Interviewer: The target is a DUF86 domain-containing protein from Bacteroidota, possibly just one domain of it, and the site is a mostly helical surface.

The target sequence is: MSDILYSTELIESFITGTNSFEVYCKDLKTKGAVERHLGIIGEAVNKFLKESDQNKLVHAVQMISLRNRLIHSYDVVDDAIIWSIITRHLSPLKLEVQQKLGQ

The starting minibinder, 86 residues long, is: HSPAERLAIMQQTLLNILVLIYEALKKDIRGDPSKKEKSKNIIVARADAGDGLEKHIELTKQFIALVEDKEIKAKLEAELAKLEAL

Backbone model:
């Protein structure tokens, strides 16, 4: 659970100065870091779900399922999907995880 | 629905729509350069729309117009109806 929060906060930090999709697309270092940490989050969510039948990380499960479908894609439209994930759907995931940790 | 429940429903519905957008891209849109470019612009605009319900409804309708697969279109229309009910 704490690995999920840590990587989520890192992604938020990485994109703090990234003000548009066009800037994101050209920033190969930030893109690489974001994709790595989405992978870390995905593994941590999968482990958590295997260990608990009562947890409902519903938003996280769908977000990670979508990220997994983007593995092996280098199309700019897939970059747009990742951009939507990190700008629209990361905050709800963080809140969901924080509530499960009692934070 | 309370305000917190309405926000949660909206967030979940927007993620469901993003998954369906990916499925439509994979199935038929990715092979059409014009539709792919329009799809990219819609996805980026979605990311920039914040919590603007009416903007998300408009963008979802624009994307549905690009989809030819009947099953994916029907699923998108079901999610659109959830947004319109908020």
């Amino acid at each position: 659970m704490s690995d999920i929060l840590y990587s989520t906060e890192l992604i938020e930090s990485f994109i703090t100065g990234t003000n548009s999709f066009e800037v994101y697309c050209k920033d190969l270092k930030t893109k690489g870091a974001v994709e790595r940490h989405l992978g870390i989050i995905g593994e941590a969510v999968n482990k958590f779900l295997k260990e608990s039948d009562q947890n409902k990380l519903v938003h996280a499960v769908q977000m990670i399922s979508l990220r997994n479908r983007l593995i092996h894609s280098y199309d700019v439209v897939d970059d747009a999907i990742i951009w939507s994930i990190i700008t629209r759907h990361l905050s709800p995931l963080k809140l969901e995880v924080q509530q499960k940790l009692g934070q | 629905h309370s305000p917190a429940e309405r926000l949660a429903i909206m967030q979940q519905t927007l993620l469901n729509i993003l998954v369906l957008i990916y499925e439509a891209l994979k199935k038929d849109i990715r092979g059409d350069p014009s539709k792919k470019e329009k799809s990219k612009n819609i996805i980026v605009a979605r990311a920039d729309a914040g919590d603007g319900l009416e903007k998300h409804i408009e963008l979802t309708k624009q994307f549905i117009a690009l989809v030819e697969d009947k099953e994916i279109k029907a699923k998108l229309e079901a999610e659109l109806a959830k947004l319109e009910a908020l």

How do they meet?

Designer: All the structures and binding effects here are computed, and none comes from a laboratory measurement. The binder's first helix lays L15, L18 and Y22 across a target surface that includes H59, L66, L70 and I81. Its second helix covers target F21, V77, A80 and S84. Between those helices, binder R30 pairs with target D75 and D78.

Interviewer: What happens with Q to M at position 11, L to I at 18 and K to R at 36?

Designer: Predicted binding is far weaker, with no reliable placement of the binder. Originally, Q11 rests on target P92, L18 fits against target L66, I81 and S84, and K36 forms a salt bridge with target D75. Isoleucine branches closer to the backbone and may fit less well, but no single mutation can be blamed.

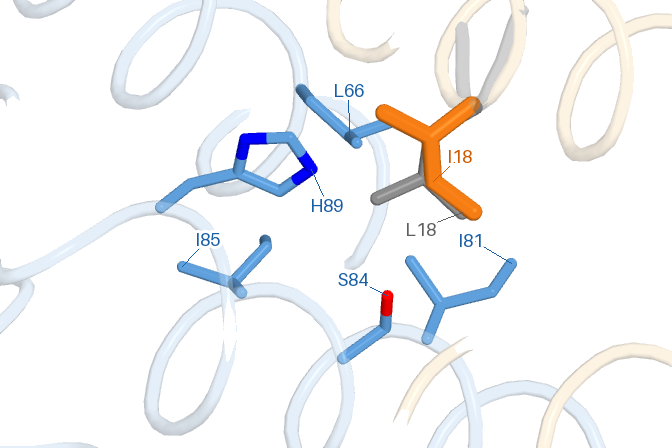
L18I, overlaid on the earlier pose, with the old side chain gray, the new one orange and target residues including L66, I81 and S84 blue. Only one of the repeated predictions is pictured each time, with dashes for its possible hydrogen bonds; some don't hold up in repeat predictions, and the text doesn't count them.

Interviewer: And R to H at position 30?

Designer: That is predicted to be neutral. The shorter, mostly uncharged histidine gives up this loop's salt bridges to target D75 and D78. Binder K26 picks up D78, which may compensate. The starting sequence remains the working design.

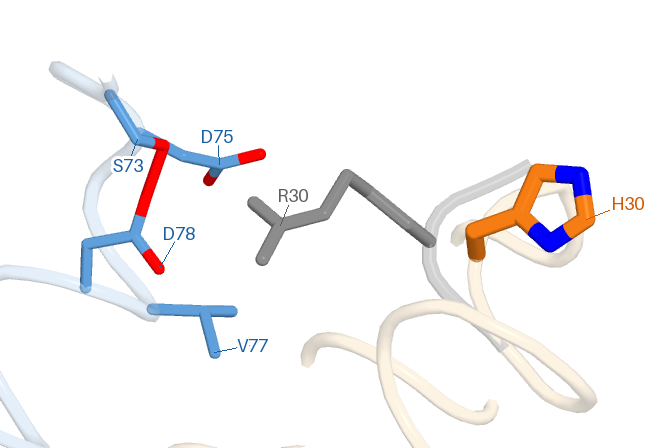
R30H beside target D75, V77 and D78.

Interviewer: What about E to Y at position 23?

Designer: It is predicted to be tolerated, without a gain, and isn't kept. On the first helix, a salt bridge to target R69 becomes tyrosine packing against that arginine. Binder R30 loses its salt bridges, while K26 reaches target D78 and binder L14 and H56 meet target R88, so the changes may cancel out.

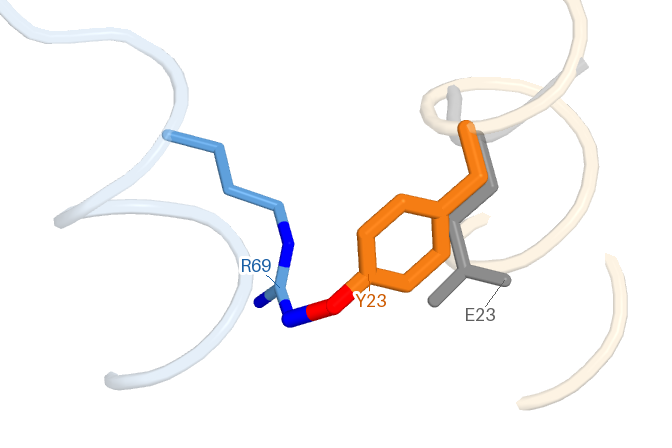
E23Y next to target R69.

Interviewer: Suppose we take L to F at both 14 and 15, with K to L at 40.

Designer: Predicted binding is about the same, and the working design stands. Position 14 stays at the fringe of the interface. F15 keeps target H59, Q62 and H89 and adds M63. On the second helix, L40 covers target F21, V76 and V77 as lysine does, suggesting that lysine serves there through its hydrocarbon stem.

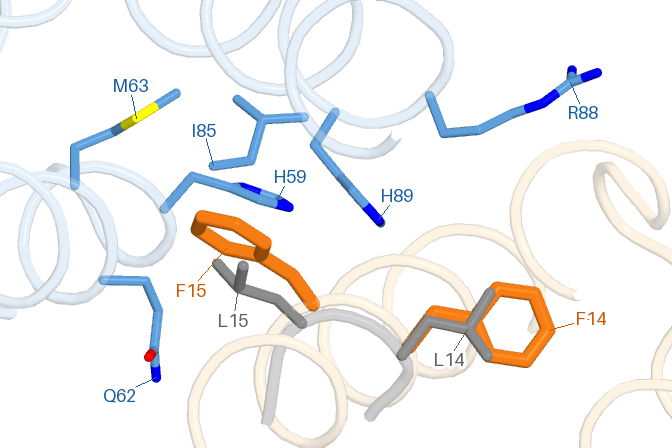
L14F and L15F with target H59, Q62, M63 and H89.

Interviewer: How does Q to Y at position 12 fare?

Designer: The calculation shows no real preference, so glutamine stays. Its hydrogen bond from the first helix to target Q62 gives way to ring packing on target K56 and L57, apparently an even trade.

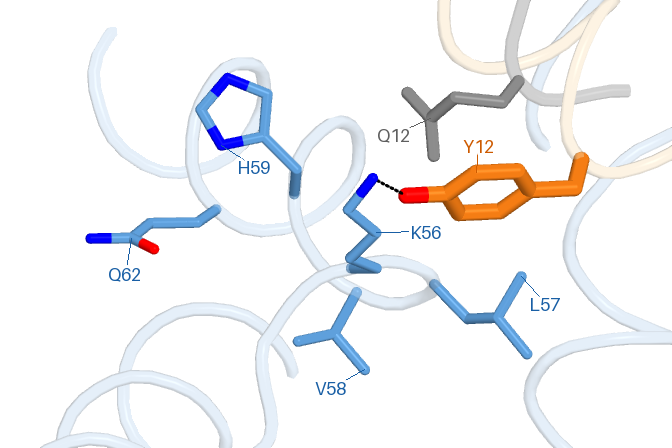
Q12Y near target K56, L57 and Q62.

Interviewer: And Q to N at position 11?

Designer: This mutation is predicted to boost binding. Asparagine still rests on target P92 and adds a hydrogen bond to target R88. Being one carbon shorter plausibly puts its amide in a better place for that bond. N11 enters the working design.

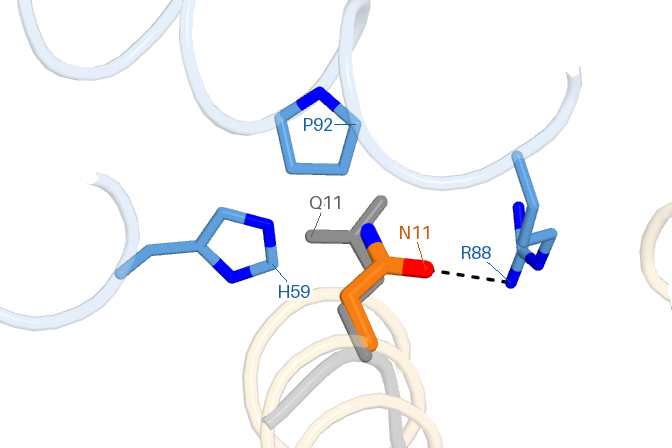
Q11N with target H59, R88 and P92.

Interviewer: What comes of M to E at position 10, L to T at 15 and K to T at 36?

Designer: Together they are predicted to be highly damaging. Position 10 loses a glancing contact with target R88. T15 hydrogen-bonds to target H89 and touches L66, but abandons leucine's packing on target H59, Q62 and M63. T36 lets go of target D75 and V77, and binder R30's salt bridges disappear too. Lost packing and lost charge pairing could both contribute.

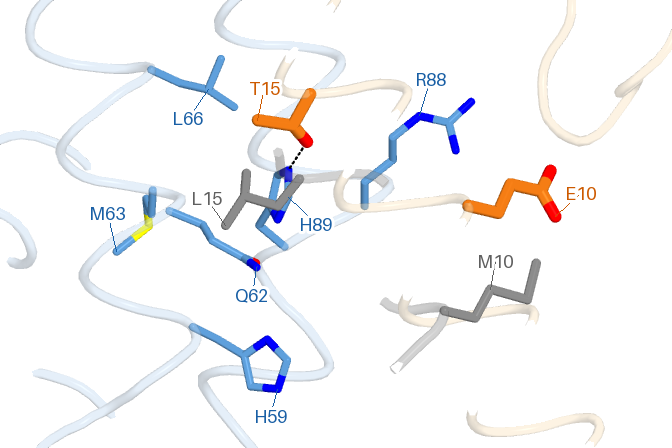
L15T and M10E near target H59, Q62, M63, R88 and H89.

Interviewer: What does Q to K at position 12 do?

Designer: Predicted binding is weaker. The hydrogen bond to target Q62 goes, and lysine only grazes target H59. Tyrosine gives up that bond too, but offers packing in return, which may explain the difference.

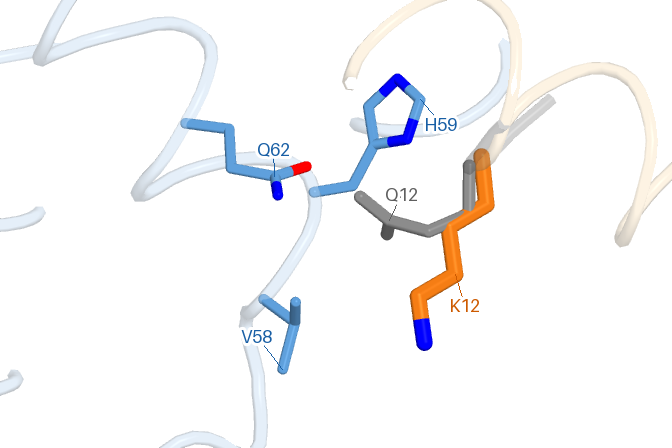
Q12K beside target V58, H59 and Q62.

Interviewer: Consider S to P at position 2, R to M at 46 and E to D at 54.

Designer: That combination is predicted to be beneficial, and all three join the working design. The contacts don't readily explain it. Position 2, near the chain's start, and position 54, in the third helix, have no lasting contact with the target before or after. On the second helix, R46 by now only brushes target S84 and H89, and methionine makes no stable contact. Binder A47 does gain packing on target W83, but the credit can't be assigned to any one mutation.

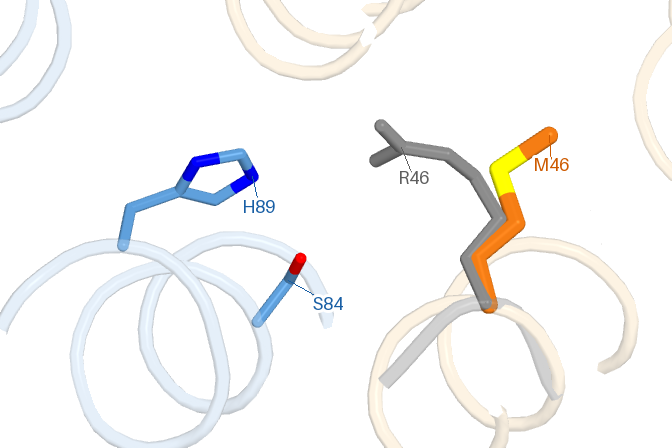
R46M with target S84 and H89.

Interviewer: What about A to L at position 47?

Designer: It is strongly disfavored by the calculation, which finds no dependable bound arrangement. This alanine on the second helix lies against target W83 and S84. The likely reading is that a methyl group fits there and leucine needs too much room.

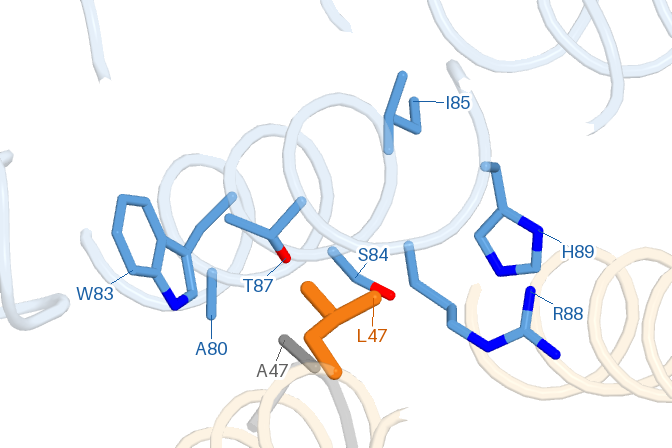
A47L, superimposed on the earlier pose, among target W83, S84 and T87.

Interviewer: And L to Q at position 18, K to G at 36 and A to E at 47?

Designer: Predicted binding is much weaker, and the binder's placement is uncertain. Each mutation has a possible cost. Glutamine brings a polar group to the nonpolar target L66 and I81, glycine removes the charge that pairs with target D75, and glutamate adds bulk and charge beside target W83. This design can't separate them.

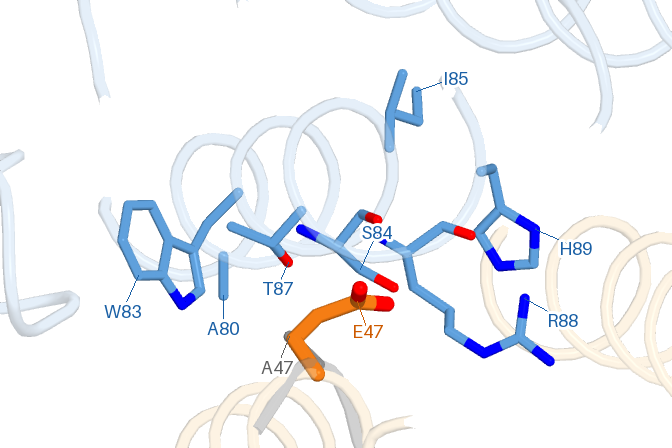
A47E, laid onto the earlier pose, near target A80, W83 and S84.

Interviewer: How about E to Q at position 79?

Designer: It is predicted to diminish binding. Neither residue engages the target from this spot in the fourth helix, and binder L14 even gains packing on target R88. The contacts leave this result unexplained.

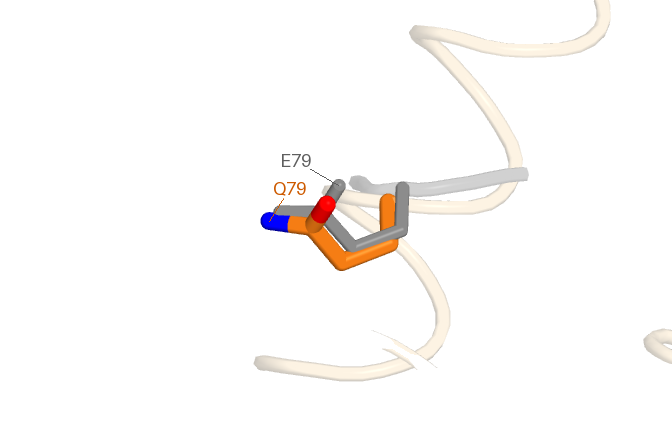
E79Q, with no target residue near enough to be drawn.

Interviewer: Take V to Y at position 19, R to K at 30 and A to W at 47.

Designer: The set is predicted to be severely deleterious, and no trustworthy complex emerges. In the working design, V19 touches target Q62, R30 pairs with target D75 and D78, and A47 sits on target W83 and S84. Crowding by tryptophan would agree with the leucine result, though the other mutations may contribute.

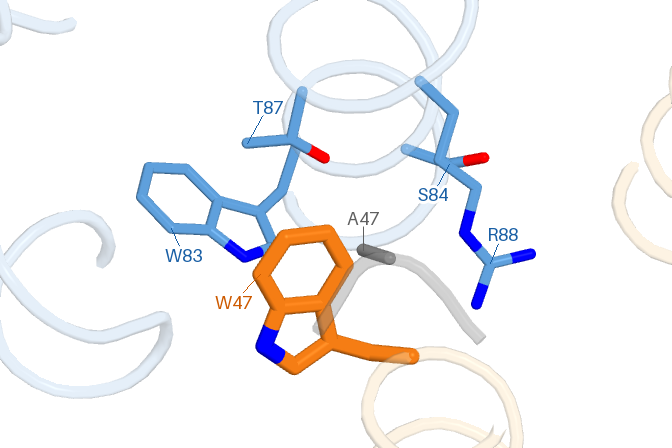
A47W with target W83, S84, T87 and R88.

Interviewer: What follows from L to T at position 14, N to Q at 16 and Y to M at 22?

Designer: These first-helix mutations are disfavored by the calculation. T14 gains a hydrogen bond to target R88, but Q16 loses asparagine's bond to target Q62, and binder Q12 and V19 also release Q62. M22 keeps target R69, L70 and I81 while losing L66. The thinner coverage around Q62 and L66 may outweigh the gains.

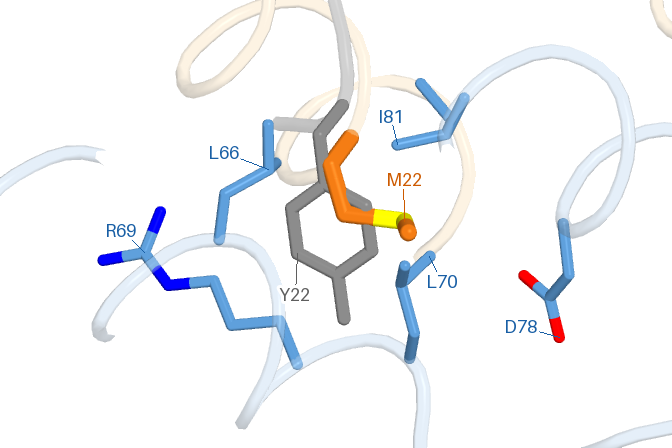
Y22M against target L66, R69, L70 and I81.

Interviewer: And Y to Q at position 22 alone?

Designer: Binding is predicted to be weaker. Glutamine hydrogen-bonds to the backbone of target L66 and still touches L66, R69 and I81, but it misses L70. Binder L18 also loses target I81. This largely nonpolar patch seems better served by a broad aromatic ring than by a flexible amide.

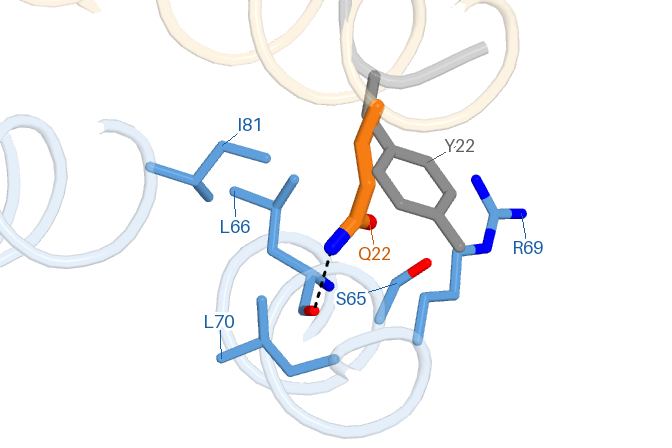
Y22Q among target L66, R69, L70 and I81.

Interviewer: What happens with G to Q at position 50?

Designer: It is predicted to diminish binding sharply. The loop's backbone hydrogen bond to target R88 survives, yet binder N11 leaves target P92, and binder L15 leaves target H59 and M63. Glycine allows backbone angles that are difficult for other residues, so replacing it may strain the loop and shift the binder.

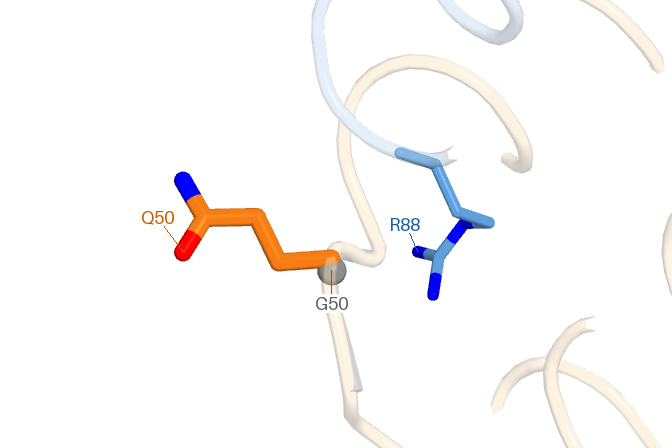
G50Q near target R88, with the old binder overlaid on the new pose.

Interviewer: How do V to I at position 19, G to A at 50 and D to E at 51 fare?

Designer: Predicted binding is far weaker. I19 keeps target Q62 and adds L66, and A50 retains the backbone bond to target R88. But D51's salt bridge to R88 dwindles to a marginal touch with glutamate, and binder R30 separates from target D75 and D78. That fits a loop that needs glycine, although this design doesn't isolate the cause.

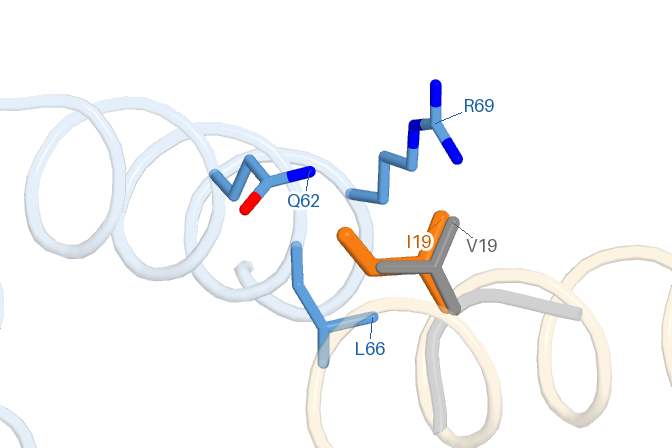
V19I beside target Q62, L66 and R69.

Interviewer: And A to R at position 47?

Designer: The mutation is predicted to be very damaging. Arginine keeps target W83 and S84 and adds packing and a hydrogen bond with T87. Elsewhere, though, binder L18, V19 and K36 lose their packing on target S84, Q62 and D75, respectively. As with leucine, extra bulk probably keeps the helices from settling, whatever it gains locally.

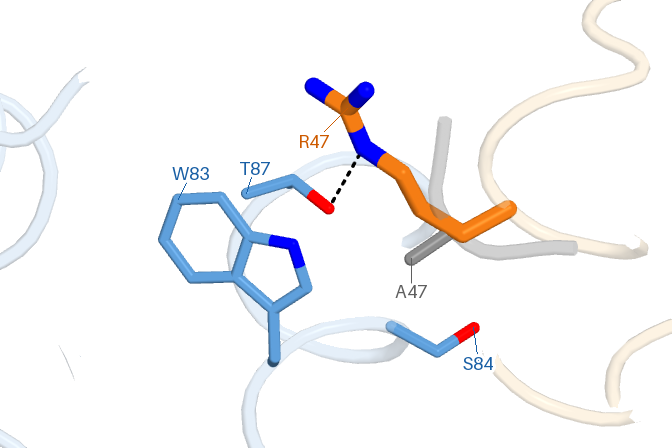
A47R with target W83, S84 and T87.

Interviewer: Which design comes out best overall?

Designer: The working design carrying S to P at position 2, Q to N at 11, R to M at 46 and E to D at 54. Its predicted binding is far stronger than the starting design's, and its interface is modelled with confidence.

Its sequence is: HPPAERLAIMNQTLLNILVLIYEALKKDIRGDPSKKEKSKNIIVAMADAGDGLDKHIELTKQFIALVEDKEIKAKLEAELAKLEAL

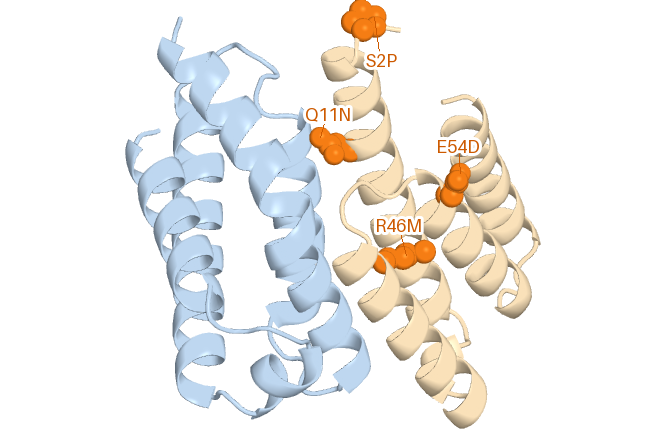
The whole final complex, with the target pale blue, the binder pale orange and the side chains that differ from the start as orange spheres.

Interviewer: So what does this target want from a binder?

Designer: The predictions favor a first helix with a hydrophobic face: leucine, or perhaps phenylalanine, at 15 against target H59, M63 and H89, leucine at 18 against L66 and I81, and tyrosine at 22 reaching L70. Amides border that face, with binder N11 bonding to target R88 and binder Q12 and N16 to target Q62. They also favor a small alanine at 47 against target W83 and S84, followed by a loop with glycine at 50 and aspartate at 51 holding target R88.

Positive side chains at binder 30 and 36 complement the acidic patch of target D75 and D78, although the salt bridges from 30 and 23 can be traded at little predicted cost. The case for the particular residues at 15, 16, 18, 36 and 51 is less certain, since they change only in combinations. The calculations argue most clearly against enlarging position 47 or replacing glycine at 50, and also against glutamine at 22 or lysine at 12.